Interviewer: A glutamate stands out at this site, in an acidic loop of the target, a bacterial BrnT family toxin. The binder is an antibody Fv, numbered sequentially along each chain.

The target sequence is MHYIHTIDGVKPTFDPKKNAINLRRHKVSLTEGDGVLNDPLALTIEDDTAEGEQRFISIGMNSFGRLMVVVYTHRGENLRFISVRHAEPKERRAYEKGI

The starting design is VH: QVQLQESGPGLVAPSQSLSITCTVSGFSLTDKNVNWVRQPPGKGLEWLGMIWRKGSTNYNSALKSRLSISKDNSKSQVFLKMNSLHTDDTARYYCARQGNLRLDYWGQGTTVTVSS VL: DIVLTQSPASLSASVGETVTITCRASGNILKHLAWYQQKQGKSPQLLVYYASKLADGVPSRFSGSGSGTQYSLKINSLQPDDFGSYYCQHVSNEKTFGGGTKLEIK

Predicted complex (target, then binder):
Amino acid sequence: MHYIHTIDGVKPTFDPKKNAINLRRHKVSLTEGDGVLNDPLALTIEDDTAEGEQRFISIGMNSFGRLMVVVYTHRGENLRFISVRHAEPKERRAYEKGI
Amino acid sequence: QVQLQESGPGLVAPSQSLSITCTVSGFSLTDKNVNWVRQPPGKGLEWLGMIWRKGSTNYNSALKSRLSISKDNSKSQVFLKMNSLHTDDTARYYCARQGNLRLDYWGQGTTVTVSS
Amino acid sequence: DIVLTQSPASLSASVGETVTITCRASGNILKHLAWYQQKQGKSPQLLVYYASKLADGVPSRFSGSGSGTQYSLKINSLQPDDFGSYYCQHVSNEKTFGGGTKLEIK
Repeated sequence: MHYIHTIDGVKPTFDPKKNAINLRRHKVSLTEGDGVLNDPLALTIEDDTAEGEQRFISIGMNSFGRLMVVVYTHRGENLRFISVRHAEPKERRAYEKGI
Repeated sequence: QVQLQESGPGLVAPSQSLSITCTVSGFSLTDKNVNWVRQPPGKGLEWLGMIWRKGSTNYNSALKSRLSISKDNSKSQVFLKMNSLHTDDTARYYCARQGNLRLDYWGQGTTVTVSS
Repeated sequence: DIVLTQSPASLSASVGETVTITCRASGNILKHLAWYQQKQGKSPQLLVYYASKLADGVPSRFSGSGSGTQYSLKINSLQPDDFGSYYCQHVSNEKTFGGGTKLEIK
């Protein structure tokens, strides 16, 4: 099952196998990361645990107003969501401070 | 006191191989990725490739068949090798440390001239 | 792959003026953009990362801005030491640089 969203001219994609893993691990679909990268208050860092492919971590509000953490990569001109989860209390505090 | 310093051969003949060493200090190669960038005379910057903390590599796709990057963590050295040199490989070659979303420290660069 | 187009390719300005250099990306780069200064004969030095964050030690007369596909570097109150070349970079797997902007001080 594949599905793709467009966000401000950015079209994120996801691997169905990775979505199934994300559902088991975090109990949310990768599609629930939609909108996070459009949040003007989103906080972004590079994932320092990555190897071989750059990954980025963003904390921001999704299209439903829930604070999520998204791990993603650039694949050409597309974005690929790798992991989506709810923000934890420490991450929520960081988002609210804007740091 | 983060420092990177490149050392290379200066002059190399076409069709030969180029080897450049980047010696780093003030950080560990197990903690940071290192990138290679070159600049032909009078031209802009061109990314060549990188080596990750654990030794994975990525290369500029246009040059990938000719490039090899490796490192020795214990010696704090990163190595760039380029095979089958052309005269248009003449450039200043830099190594640079990767920080979060940036190349935060650069070496002084070393000039390599490919000429008959 | 992302292409970065810098403009202008060169400009001249007087000490004390304010200049703006632009960098346009072929697709949304999500502020994953850095700016570097290269003085003649020297290596590049980081000025700005994440589109707008100043690197340590960079004077506040430098500022970066932008989002999506459009980014700018602004230099207020130009000083003689500011001449040289400026490069934007998409800081991702592709690591693409813009073509550069040469700033000459009159």

What surrounds that glutamate?

Designer: It is E51, and CDR-H2 gathers around it. CDR-H3 lies against the strand carrying E46, while VL reaches F56, Y72 and H74. I label binder residues VH or VL, and unlabelled ones are the target's. All structures and outcomes here are computed, with each mutation judged by how a model rates the predicted interface.

Interviewer: Round 1 is VH K54H + VL E94N. What do the original residues touch?

Designer: VH K54 rests against E51 and hydrogen-bonds to it through its backbone, while VL E94 has no regular contact. The pair scores far below the parent sequence, our best so far, and has no reliable placement. Losing a positive charge beside an acidic loop may be responsible.

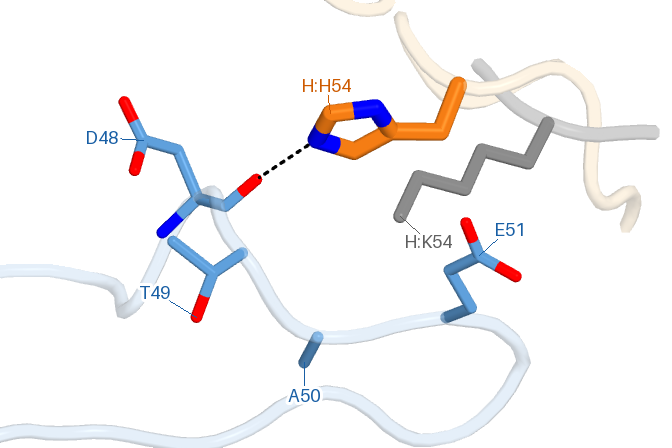
VH K54H beside target D48 to E51, with the old side chain gray, the new one orange and target residues blue. These views use one predicted model apiece and draw its polar contacts as dashes; the description keeps to bonds found in a majority of the models.

Interviewer: Round 2 tries VL S92T + VL K95L.

Designer: In CDR-L3, VL S92 sits against H74 and VL K95 grazes Q54. This scores below the parent. The model cannot place it convincingly, though threonine's branch might crowd H74.

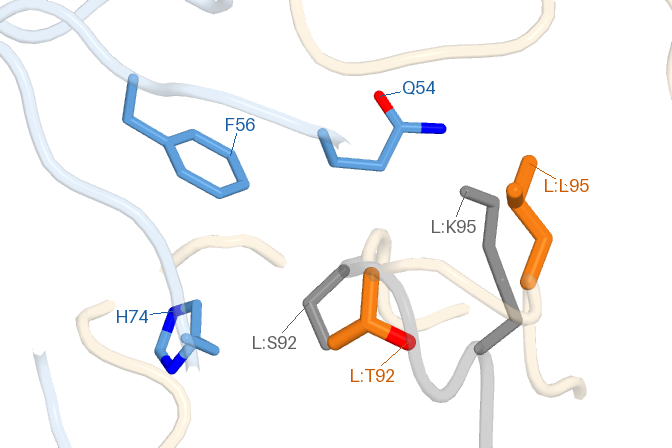
VL S92T + VL K95L with target Q54, F56 and H74.

Interviewer: What about round 3, VH K54M + VH S56Q + VL Y50F?

Designer: Both VH residues hydrogen-bond to E51, and VL Y50, in CDR-L2, to T44. The variant falls far below the parent, with no dependable binding mode. Several polar contacts are disturbed together, so I cannot single one out.

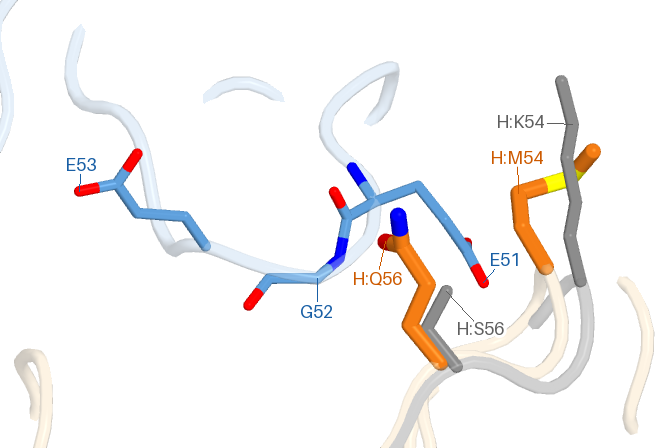
VH S56Q + VH K54M laid onto the earlier pose, near target E51, G52 and E53.

Interviewer: Round 4 pairs VH K54S + VL L30Y.

Designer: VH K54 lies along E51, and VL L30, in CDR-L1, against H74 and L79. The score is far below the parent's, and the placement is uncertain. Lost charge or tyrosine's bulk could each contribute.

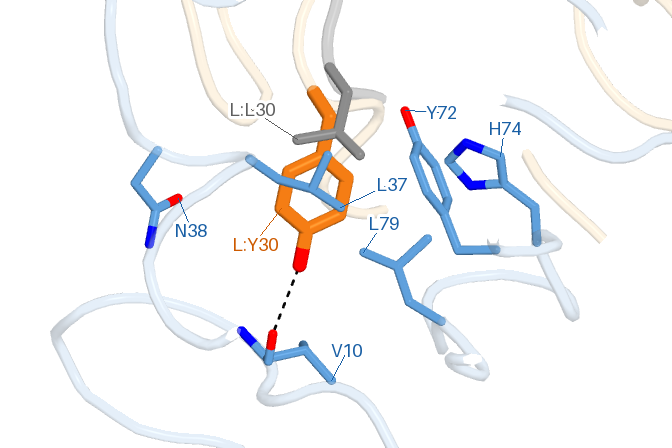
VL L30Y among target V10, L37, Y72, H74 and L79.

Interviewer: And round 5, VH R53M + VL S92G?

Designer: VH R53 hydrogen-bonds to the D48 backbone, and VL S92 touches H74. Together the mutations score far below the parent. No clear pose emerges, but methionine has neither arginine's charge nor its hydrogen-bond donors, which plausibly matters here.

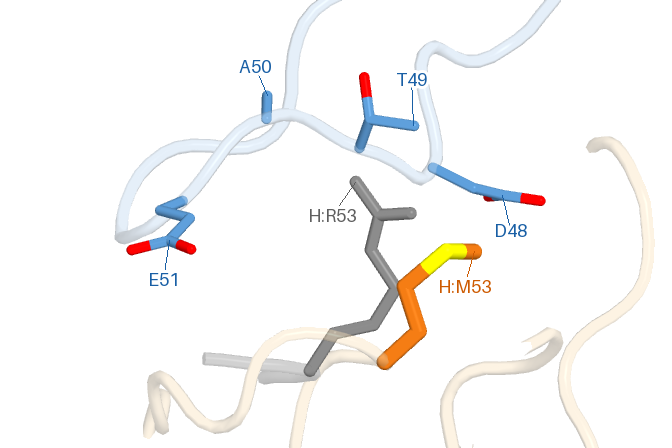
VH R53M beside target D48 to E51.

Interviewer: Round 6 brings VH W52A + VH N58Y.

Designer: VH W52 spreads across A50 to Q54, and VH N58 bonds to the G52 backbone. This one lands below the parent. The antibody docks differently, with VH A52 skimming N38 while VH Y58 bonds to the N38 backbone and touches P40. The ring probably helps seat the original loop.

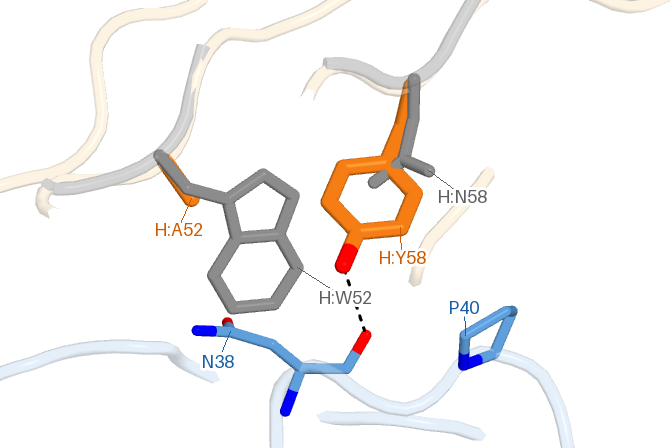
VH W52A + VH N58Y near target N38 and P40, with the old binder laid onto the new pose.

Interviewer: How does VH N58Y + VL N28K fare in round 7?

Designer: Both asparagines bond to the target's backbone, VH N58 at G52 and VL N28 at D8, and the latter also touches V10. The pair scores far below the parent, without a trustworthy pose. Longer side chains may not fit these short-range bonds.

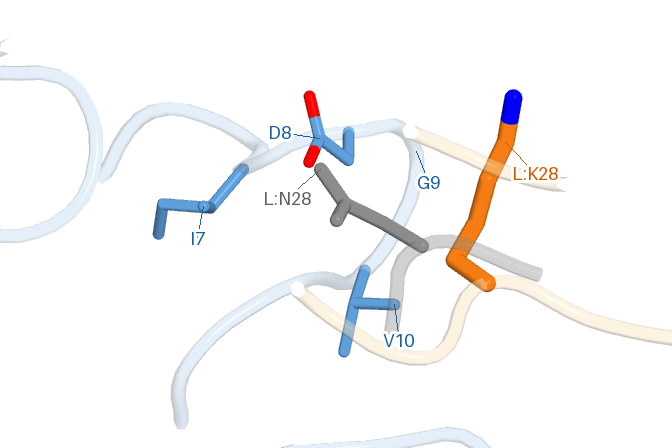
VL N28K near target I7, D8, G9 and V10.

Interviewer: Round 8 is VH L101F + VL K53R.

Designer: VH L101, in CDR-H3, nestles against E46 and F56 and bonds to E46 through its backbone. VL K53 has no consistent partner. The variant scores above the parent and replaces it. VH F101 keeps those contacts and adds T44 and I45, while VL R53 only brushes T44, so I suspect the ring's wider coverage of the strand. Elsewhere, VL gains bonds to T73, H74 and E77, and VH N100 loses its bond to E46.

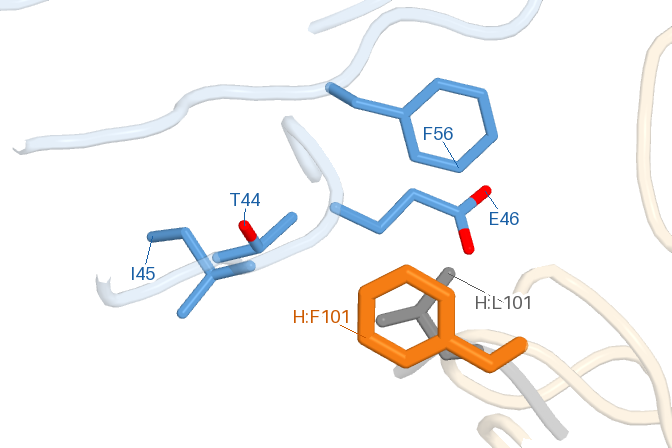
VH L101F against target T44, I45, E46 and F56.

Interviewer: Round 9 combines VH W52H + VH R53M + VL V91M.

Designer: VH W52 covers the acidic loop, VH R53 now bonds to the D48 and A50 backbones, and VL V91 lightly touches Q54 and F56. The result is far below the new parent, with no settled pose. A smaller ring and a lost charge may both loosen the hold on that loop.

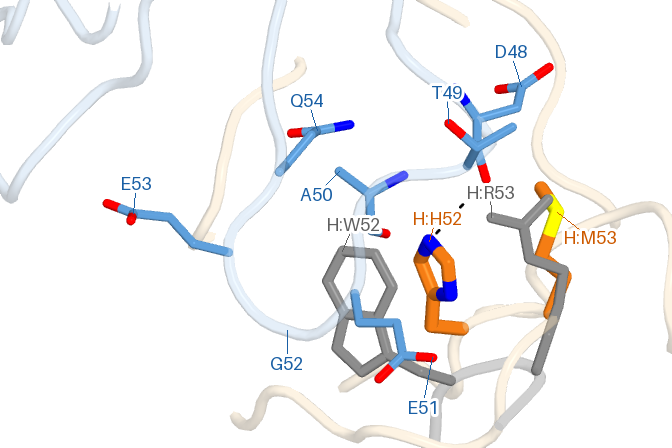
VH W52H + VH R53M along target D48 to Q54.

Interviewer: What happens in round 10, with VH R53V + VL H90T?

Designer: VH R53 has those backbone bonds, and VL H90 leans on H74. It scores below the parent. VH V53 hardly reaches E51 and VL T90 loses steady contact. The shorter side chains seem to give up more than new CDR-L3 contacts with E53 and Q54 recover.

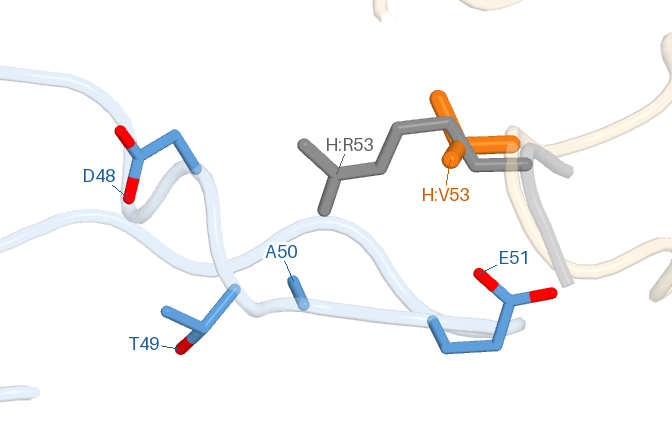
VH R53V beside target D48 to E51.

Interviewer: Round 11 has VL L30V + VL S92A.

Designer: VL L30 currently touches Y72, H74 and L79, and VL S92 touches H74. This scores above the parent, so both mutations carry forward. VL V30 sits against L37 and L79, and VL A92 against F56 and H74. VL H32 gains a bond to Y72 and VL V91 one to Q54, though VL N93 loses some bonds. Small nonpolar groups may let VL settle more snugly.

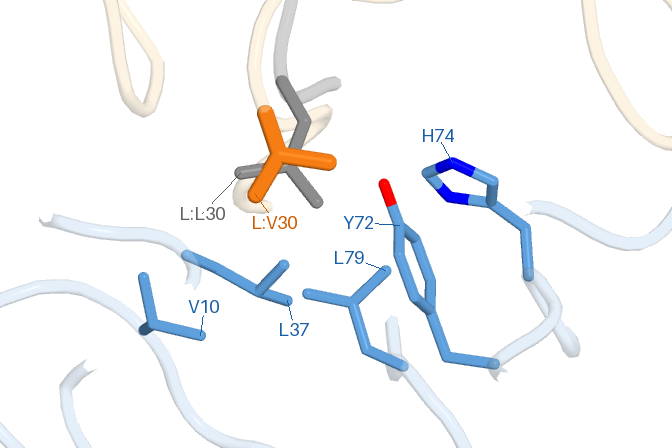
VL L30V among target V10, L37, Y72, H74 and L79.

Interviewer: In round 12, what comes of VH F101Y + VL H32F?

Designer: VH F101 covers T44 to E46 and F56. VL H32, in CDR-L1, touches F56 and hydrogen-bonds to Y72 and H74. The pair comes in below the parent. VH Y101 adds a bond to the T44 backbone, but VL F32 cannot make histidine's bonds, which is the likelier cost.

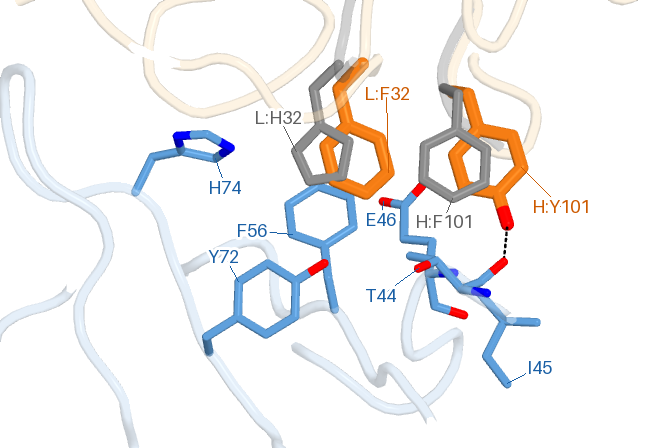
VH F101Y + VL H32F with target T44 to E46, F56, Y72 and H74.

Interviewer: Round 13 is VH K54H + VH G99V + VL Y50F.

Designer: VH K54 bonds to E51, VH G99 skims E46, and VL Y50 bonds to T44. The score drops far below the parent's. VH H54 still touches E51, but the backbone bonds to it from VH positions 54 to 56 disappear. VL F50 keeps its packing without the bond, and VH V99 adds little. Those lost bonds probably explain much of the drop.

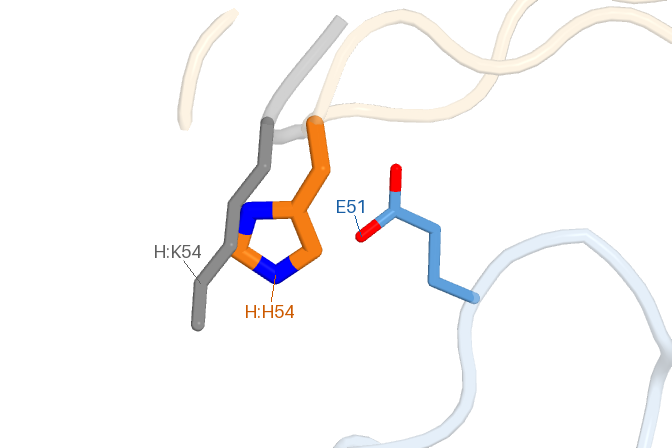
VH K54H beside target E51.

Interviewer: And VL I29Y + VL N93D, in round 14?

Designer: VL I29 is at the edge of H74, and VL N93 bonds to Q54 and the H74 backbone. This scores far below the parent. VL Y29 remains peripheral, while VL D93 keeps Q54 and trades H74 for G76. Such modest shifts don't explain the size, though added negative charge may suit this acidic site poorly.

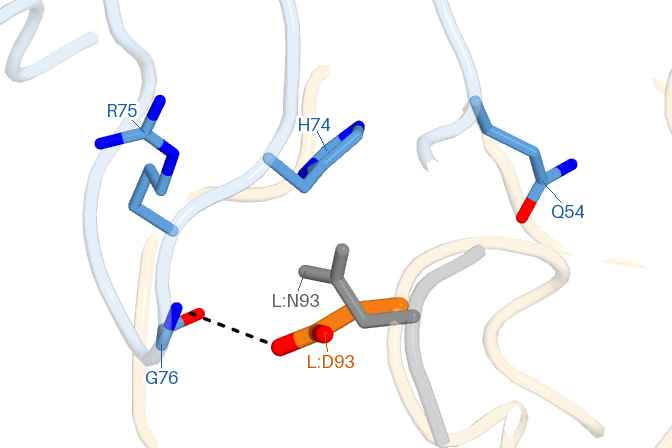
VL N93D near target Q54, H74, R75 and G76.

Interviewer: Round 15 tries VL V30W + VL V91H + VL N93K.

Designer: VL V30 touches L37 and L79, the other two bond to Q54 through their backbones, and VL N93 also holds H74. Far below the parent is where this lands, with no credible placement. All three side chains grow, so crowding is a reasonable guess.

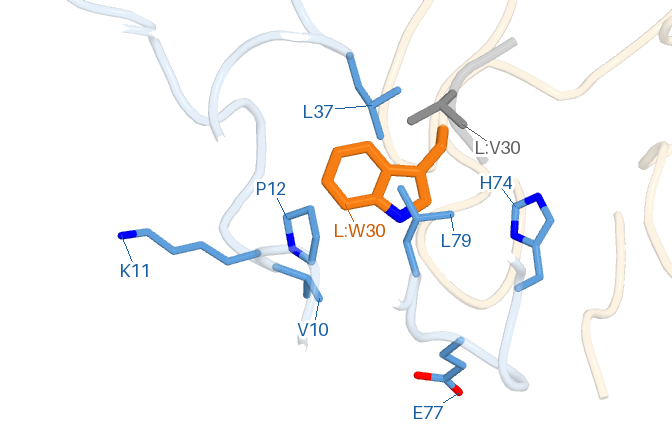
VL V30W near target V10, L37, H74, E77 and L79.

Interviewer: Round 16 is VH W52F + VL A92S.

Designer: VH W52 spans A50 to Q54, and VL A92 meets F56 and H74. The variant scores below the parent. VL S92 adds a bond to H74, but VH F52 no longer reaches A50. Nearby, VH G55 and VH N58 lose bonds as VH S56 gains one. A smaller, wholly nonpolar ring may support the loop less well.

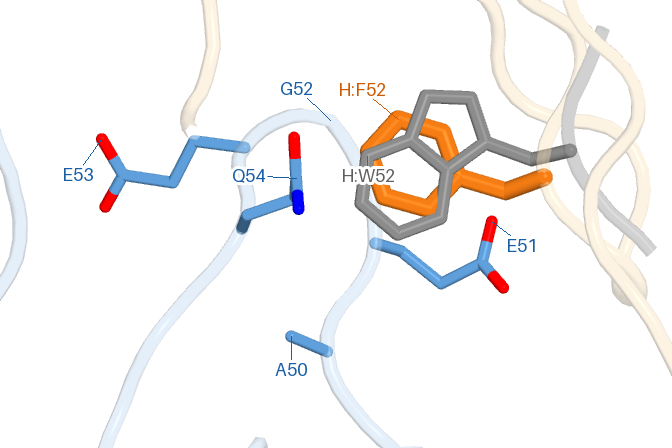
VH W52F along target A50 to Q54.

Interviewer: Round 17 brings VH N33R + VH W52Y + VL N93S.

Designer: VH N33, in CDR-H1, has no stable contact, VH W52 covers the loop, and VL N93 bonds to Q54 and H74. This scores above the parent and takes its place. VH R33 forms a salt bridge with E46 and touches D48, and VH R53 now makes one with D48. VH Y52 bonds to the E53 and Q54 backbones, which phenylalanine's ring cannot do, while VL S93 simply rests on H74. Better charge pairing and those bonds probably outweigh the lost ones, but the credit cannot be divided.

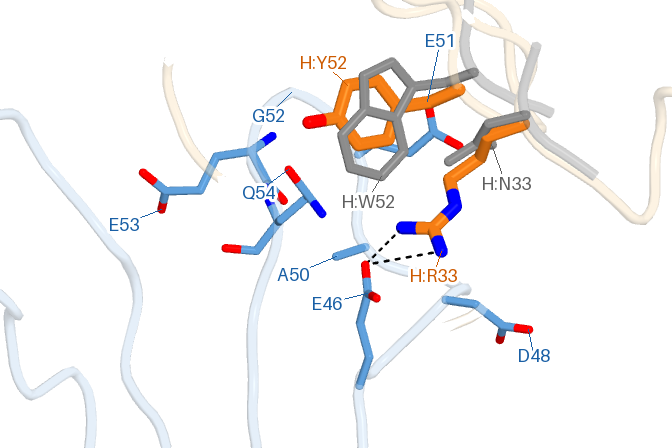
VH W52Y + VH N33R with target E46, D48 and A50 to Q54.

Interviewer: Which design comes out best overall?

Designer: That one, carrying VH N33R + VH W52Y + VH L101F and VL L30V + VL K53R + VL S92A + VL N93S. It scores far above the start, and its predicted interface is moderately confident.

Its sequence is VH: QVQLQESGPGLVAPSQSLSITCTVSGFSLTDKRVNWVRQPPGKGLEWLGMIYRKGSTNYNSALKSRLSISKDNSKSQVFLKMNSLHTDDTARYYCARQGNFRLDYWGQGTTVTVSS VL: DIVLTQSPASLSASVGETVTITCRASGNIVKHLAWYQQKQGKSPQLLVYYASRLADGVPSRFSGSGSGTQYSLKINSLQPDDFGSYYCQHVASEKTFGGGTKLEIK

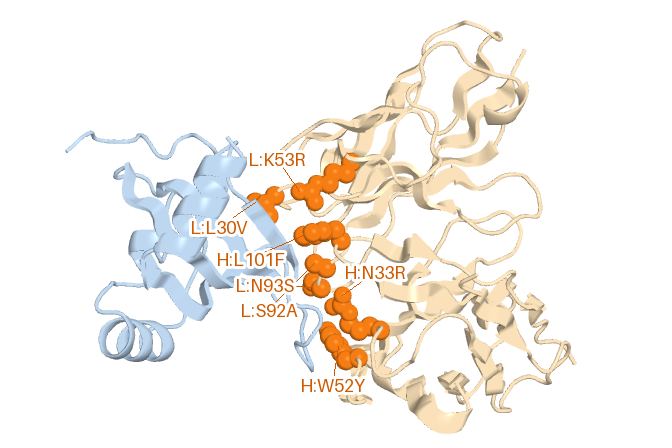
The final complex, with the target pale blue, the binder pale orange and side chains that differ from the start as orange spheres.

Interviewer: So what does this target want from a binder?

Designer: The predictions favor positive charge and hydrogen bonds along the acidic stretch: VH R33 for E46, VH R53 for D48, and VH K54 and VH S56 around E51. They favor an aromatic that can also donate a hydrogen bond at VH 52, and phenylalanine at VH 101 over the strand and F56. In VL, they favor histidine at 32 for Y72 and H74, tyrosine at 50 for T44, and small side chains at 30, 92 and 93.

They argue against removing the charges at VH 53 and 54, stripping the ring from VH 52, putting large aromatics at VL 30, or swapping the polar rings at VL 32 and 50 for phenylalanine. Since every round combines mutations, each of these preferences is an inference.